# Mutating a minibinder against CheW

The target is the chemotaxis protein CheW from an unclassified Armatimonadota bacterium, possibly just one domain of it. Every structure and binding effect described here is computed, not measured.

Target sequence: MTEVATTTDELQLVVFRLADEEFAVEVGQVQEIVEMLAITRLPRAPHFIKGIINLRGKILPVIDLRERLGLPEQCTEAQRIVITRLEDQSVGMIVDAVTEVLRIPQATIEPPPQMVSDVSGAYLRGIGRLDGRLLILMDLTKVLSTEDAEALVAQPGGSESSNNDGG

Starting binder, 86 residues: GPHVFFKDEEDAKKYGDLAERLMREVEKAKTWKDLDRLREKALKEIKKEEPDVDLDNLSVLIIPLDPPRDENGNIIGEKILGINRR

Backbone model:
Amino acid sequence: MTEVATTTDELQLVVFRLADEEFAVEVGQVQEIVEMLAITRLPRAPHFIKGIINLRGKILPVIDLRERLGLPEQCTEAQRIVITRLEDQSVGMIVDAVTEVLRIPQATIEPPPQMVSDVSGAYLRGIGRLDGRLLILMDLTKVLSTEDAEALVAQPGGSESSNNDGG
Amino acid sequence: GPHVFFKDEEDAKKYGDLAERLMREVEKAKTWKDLDRLREKALKEIKKEEPDVDLDNLSVLIIPLDPPRDENGNIIGEKILGINRR
Repeated sequence: MTEVATTTDELQLVVFRLADEEFAVEVGQVQEIVEMLAITRLPRAPHFIKGIINLRGKILPVIDLRERLGLPEQCTEAQRIVITRLEDQSVGMIVDAVTEVLRIPQATIEPPPQMVSDVSGAYLRGIGRLDGRLLILMDLTKVLSTEDAEALVAQPGGSESSNNDGG
Repeated sequence: GPHVFFKDEEDAKKYGDLAERLMREVEKAKTWKDLDRLREKALKEIKKEEPDVDLDNLSVLIIPLDPPRDENGNIIGEKILGINRR
């Protein structure tokens, strides 16, 4: 059976795990999900920028979302790369697993408590409570600050005036 | 199967038949390479029907859900498929 994901008061979410926590993002922010690809490290890149990957001839930067969010370092699972678009550039975000696709009412998403809002910044859209589970709904386009996004553009896949082809 | 999704009714109307055909192959896929080939096949088919479409603004999203265990790198979990315009 085919389901239409939106045009109602429902959200369709991709659920993924970082460490022991469940996160979610609207499916519309997900361009592609791929297996872990070989990462070419970049010298002197910011810590959360793991490097670049070659996705079918396209070079794009990859960040470790767990590290970007300050979550525990341990992961023993085979990870996945969630590709999202930030303006005109695709960026890969490493997650520990992709576990579910859900449809839930928007009303299920509650704004985060004020204390959490103050520390999580703009990327936290809300908290979903489902049958004893907490889903942390994110906006992946806001996970990187303006400075972080500029750093990604300056990498070899970008167009900045570094020692690469970014001009 | 019940695991085909669309962003809105316009996408469902436009891509529904392709998604149903593609999903039958996606359910049988065993490797990431198979999924990549199927995604490219769908994009080529859409481009044939819509020569002016900007492929960078299309999403053929195949989501293999991670199972508790993966022994051989094969994809053994459920797959979710969506075809949407951006």

The binder's first strand lies along the target's N-terminus, with Phe5 against target Gln12 and Val27. Its second helix rests Trp32 on target Val34, Glu35 and Arg80, and forms salt bridges with target Glu32 and Arg56. Its second strand and the following loop cover target Val30, Ile33 and residues 97–101.

Each step mutates the parent, meaning the best design so far.

## Step 1: D70S

Is the D70S variant worse at binding than the parent?

Prediction: Yes, far worse. Binder Asp70 sits in a loop with no steady target contact, yet serine leaves no reliable pose. The contacts do not explain this; the aspartate may help shape its loop.

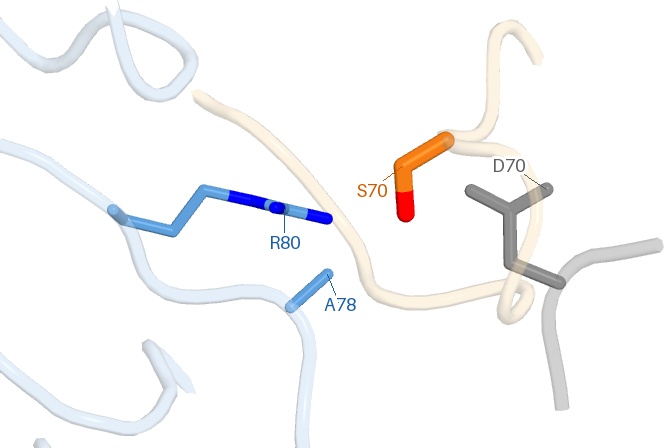
D70S overlaid on the parent's pose near target Ala78 and Arg80, with the old side chain gray, the new one orange and target residues blue. Only one of the repeated predictions is pictured each time, with dashes for its possible hydrogen bonds; some don't hold up in repeat predictions, and the text doesn't count them.

## Step 2: L61I+I63M+I80V

Is this variant predicted to bind more strongly?

Prediction: Yes, it appears to, and it becomes the parent. On the binder's second strand, Ile61 keeps target Val30 but drops Glu32, while Met63 keeps Ile33 and trades Val101 for Val98. On the third strand, Val80 still touches target Val101, now joined by binder His3 and Phe5. Binder Lys7 gains target Val27, although Asp66 loses its salt bridge to target Arg80.

The new side chains may fit this hydrophobic surface better, but none can be credited individually.

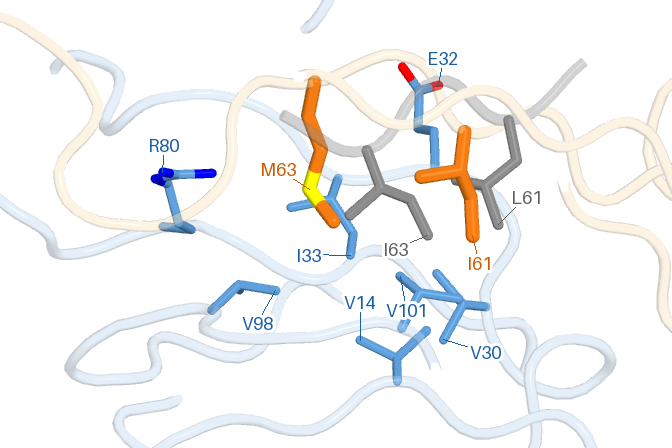
L61I and I63M with target Val30, Ile33, Val98 and Val101.

## Step 3: F6Y

What happens to binding with F6Y?

Prediction: It likely stays put, so the parent stands. In the binder's first strand, either ring lies against target Val4. A backbone hydrogen bond to target Glu3 gives way to one with Arg103, and binder His3 and Leu65 lose some packing. The extra hydroxyl seems tolerated without benefit.

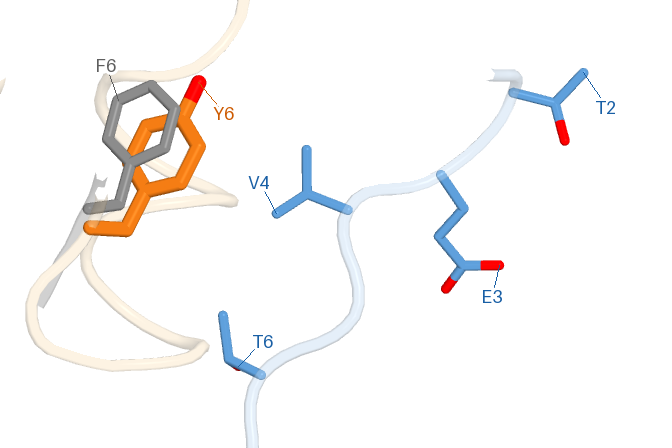
F6Y beside target Thr2, Glu3, Val4 and Thr6.

## Step 4: L55S+L58H+L65T

True or false: this variant and the parent bind about equally.

Prediction: False; it binds far worse and has no dependable pose. In the parent, loop residue Leu55 and second-strand Leu58 only graze target Gln31, while loop residue Leu65 covers target Val98, Thr99 and Glu100. Making all three polar could undermine the interface, the binder's fold, or both.

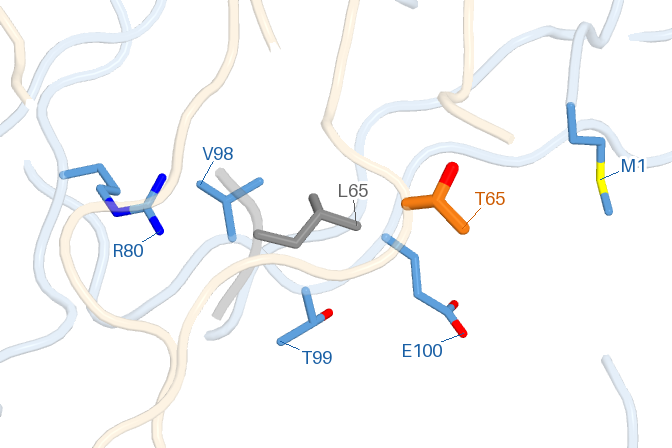
L65T overlaid on the parent's pose near target Val98, Thr99 and Glu100.

## Step 5: A12T+E40I+L65F

If the parent acquires these mutations, which way does binding move?

Prediction: Sharply downward, most likely, with no trustworthy pose. Binder Ala12, in the first helix, only brushes target Val4. In the second helix, isoleucine cannot make Glu40's salt bridge to target Arg56, and phenylalanine may be too bulky for Leu65's place. Their effects cannot be separated.

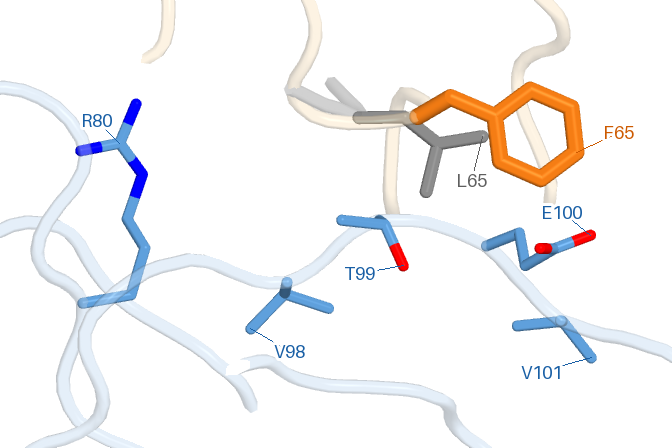
L65F near target Val98, Thr99, Glu100 and Val101.

## Step 6: R69Q

Is the R69Q variant a stronger binder?

Prediction: Yes, stronger, and it becomes the parent. Neither side chain at this loop position touches the target steadily, but neighboring Pro68 now rests on target Arg80. Removing a positive charge may let the loop settle closer to that arginine.

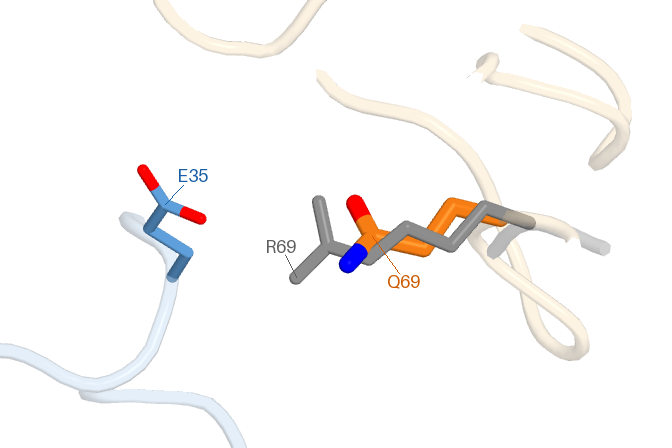
R69Q with target Glu35.

## Step 7: H3F+W32R+R39Y

Does this variant bind worse than the parent?

Prediction: Yes, much worse, and its placement is uncertain. Binder His3, in the first strand, has no steady contact in this parent. The second helix, however, gives up both Trp32's broad ring against target Val34, Glu35 and Arg80, and Arg39's charge pairing with target Glu32. Either loss could matter.

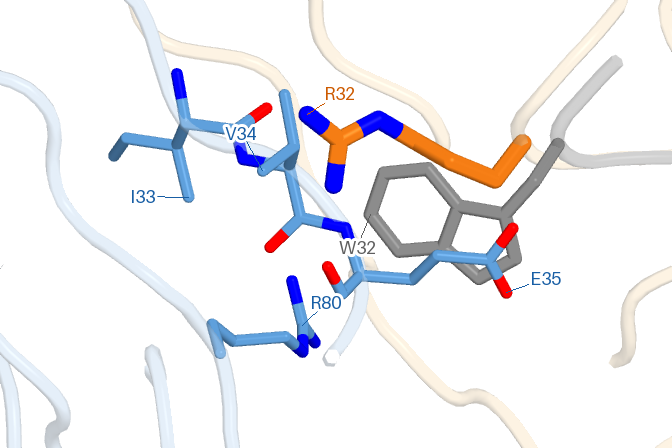
W32R overlaid on the parent's pose near target Val34, Glu35 and Arg80.

## Step 8: V4Q+F5M+R86Q

Is this variant expected to bind more strongly?

Prediction: No, it appears to bind more weakly. In the binder's first strand, position 4 makes no steady contact either way, while Met5 keeps Phe5's partners and adds target Leu13 and Val14. At the C-terminus, glutamine loses Arg86's hydrogen bonds to the backbone of target Gly28 and Arg85. Binder Lys7, Glu40 and Pro68 also lose packing, so position 5's wider reach comes with no overall gain.

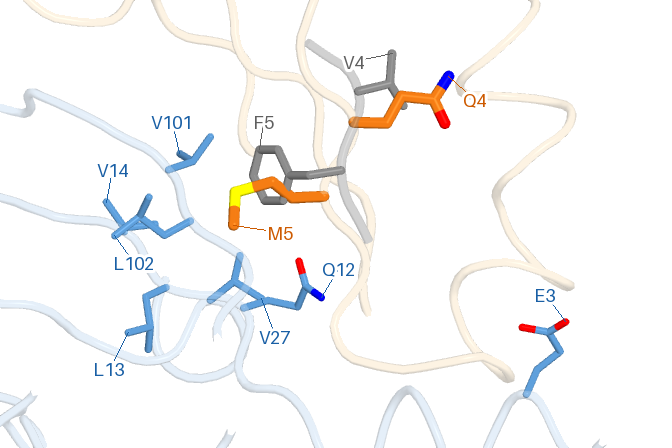
F5M and V4Q with target Gln12, Leu13, Val14, Val27 and Val101.

## Step 9: L65Y

What does L65Y do to binding?

Prediction: It likely falls steeply. In the binder's loop, tyrosine keeps target Glu100 but loses Val98 and Thr99. Binder Met63 shifts from target Ile33 to Glu100, Pro64 loses its hydrogen bond to target Arg80, and Asp66 gains a backbone bond to target Thr99. The ring seems to displace the whole segment. With threonine and phenylalanine also appearing in losing variants, leucine's size and shape may both matter.

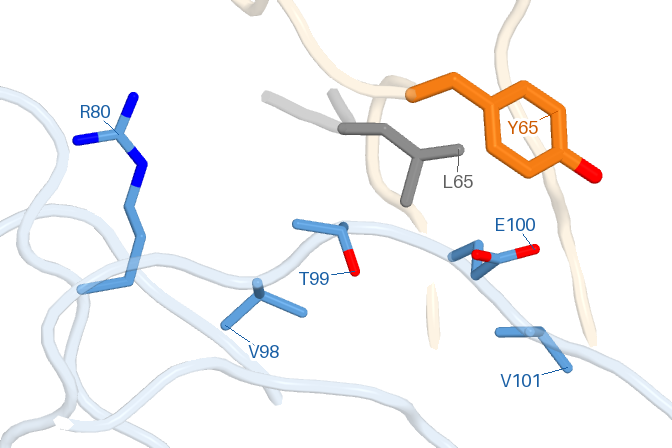
L65Y near target Val98, Thr99 and Glu100.

## Step 10: L58N

True or false: the L58N variant and the parent bind about equally.

Prediction: False; it binds far worse, with no convincing pose. Binder Leu58's faint contact with target Gln31 cannot explain that. A hydrophobic side chain may be needed to hold the second strand in place, which would also fit the loss in step 4.

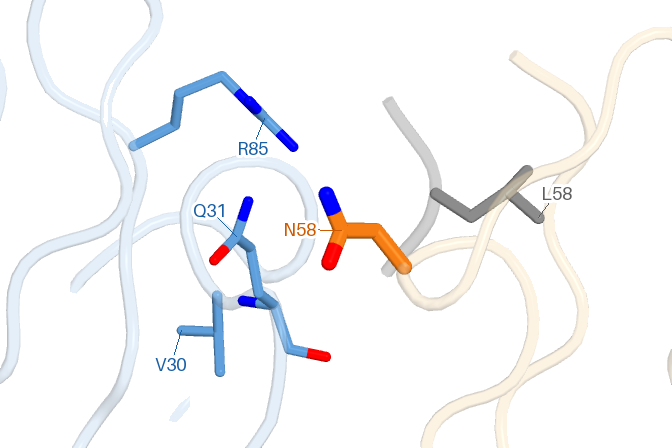
L58N near target Val30, Gln31 and Arg85.

## Step 11: R39S

If the parent acquires R39S, where does binding go?

Prediction: Far downward, most likely. From the binder's second helix, Arg39 forms a salt bridge with target Glu32 and hydrogen-bonds to the backbone of Gln31. Short, neutral serine makes no steady contact. Arginine's reach and charge apparently outweigh any repulsion from nearby target Arg56, consistent with step 7.

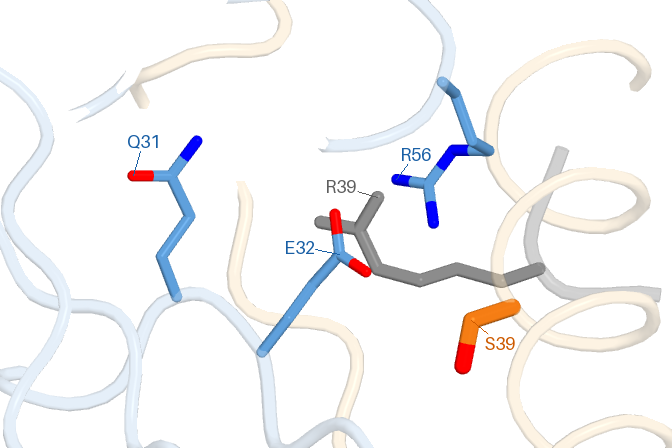
R39S near target Gln31, Glu32 and Arg56.

## Step 12: P64L

Does P64L make a stronger binder?

Prediction: No, a much weaker one. Binder Pro64, on the second strand, accepts a backbone hydrogen bond from target Arg80; leucine has no steady contact. Binder Pro68 also leaves target Ala78, while His3 and Phe6 gain contacts near the target's N-terminus. Proline's rigidity may position the backbone and the following loop.

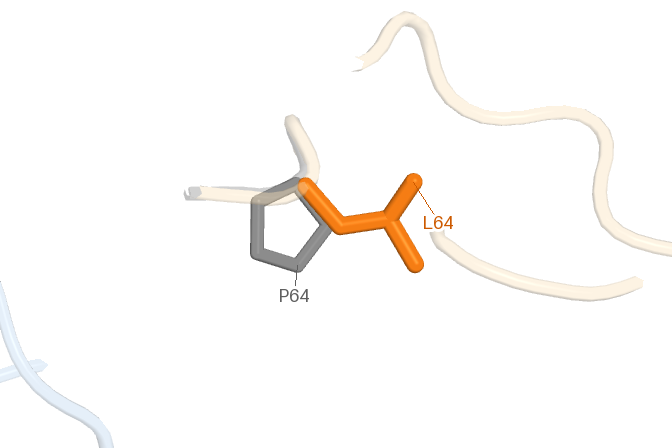
P64L, with no target residue close enough to be drawn.

## Step 13: D8M

Is the D8M variant worse at binding than the parent?

Prediction: Yes, worse. Binder Asp8, in the loop after the first strand, has no steady contact, and methionine only skims target Ala5 and Thr6. The contacts leave this unexplained, though aspartate may stabilize the start of the next helix.

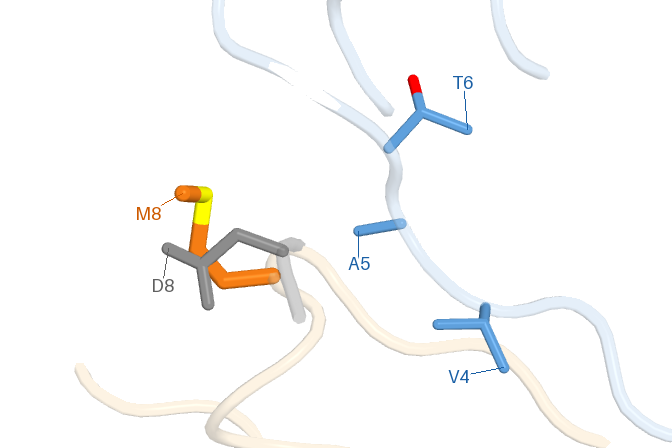
D8M near target Val4, Ala5 and Thr6.

## Step 14: K7R+W32Y+D66L

Is this variant predicted to bind more tightly?

Prediction: No, it appears far weaker. In the binder's loops, Arg7 loses Lys7's contact with target Val27, and Leu66 loses Asp66's packing on target Ala97 and backbone bond to Val98. In the second helix, the smaller Tyr32 keeps target Glu35 and hydrogen-bonds to Arg80 but leaves Val34. Binder Pro64's bond to target Arg80 also disappears. No single mutation can be blamed.

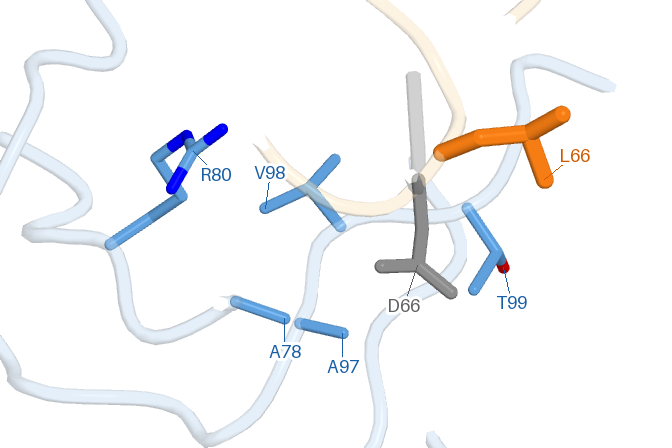
D66L near target Arg80, Ala97, Val98 and Thr99.

## Step 15: I62L

What happens to binding with I62L?

Prediction: It likely stays level, and the parent is kept. Both side chains, on the binder's second strand, only brush target Ile33. Binder His3 and Glu9 gain contacts with target Glu3 and Thr6, without evident benefit.

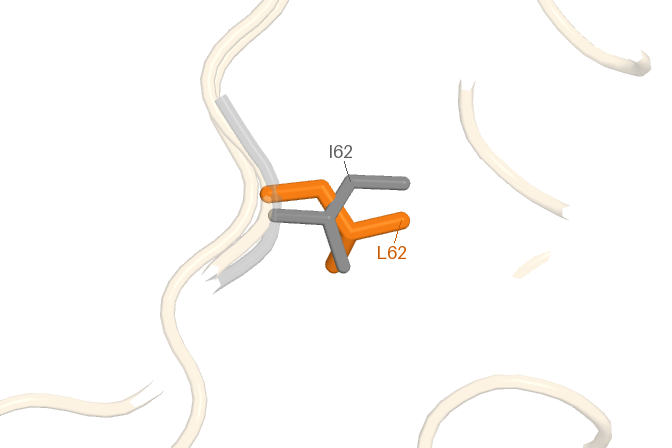
I62L, with no target residue near enough to be drawn.

## What CheW wants from a binder

The best design comes from step 6 and carries L61I+I63M+R69Q+I80V. It is predicted to bind far better than the start, through a confidently modelled interface.

Final sequence: GPHVFFKDEEDAKKYGDLAERLMREVEKAKTWKDLDRLREKALKEIKKEEPDVDLDNLSVIIMPLDPPQDENGNIIGEKVLGINRR

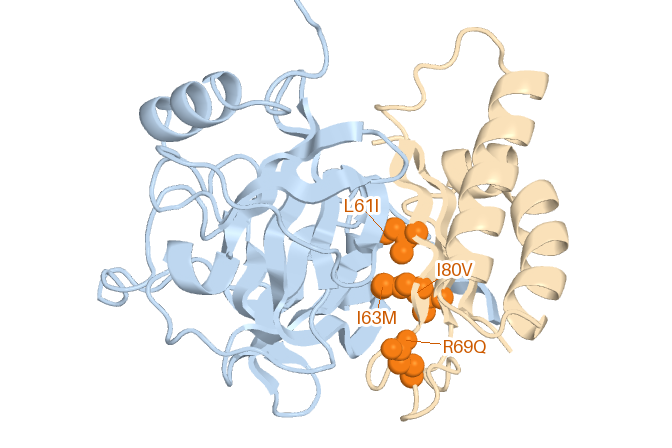
The final complex, with the target pale blue, the binder pale orange and side chains that differ from the start as orange spheres.

The predictions favor hydrophobic side chains over target Val27, Val30, Ile33, Val98 and Val101, supplied by binder Phe5, Ile61, Met63, Leu65 and Val80. Backbone hydrogen bonds from binder Val60 to target Gln31 and from Asp66 to target Val98 align that surface.

Around it, they favor complementary charges: binder Arg39 against target Glu32, Asp36 and Glu40 against target Arg56, and Asp56 against target Arg85. Binder Trp32's large ring covers target Val34, and Pro64 and Pro68 meet target Arg80, with neutral glutamine preferred to arginine at binder position 69.

They disfavor an aromatic ring at binder position 65, a short neutral side chain at 39, a polar one at 58, and leucine in place of Pro64. They also argue against treating binder Asp8 and Asp70 as free to change merely because neither touches the target steadily.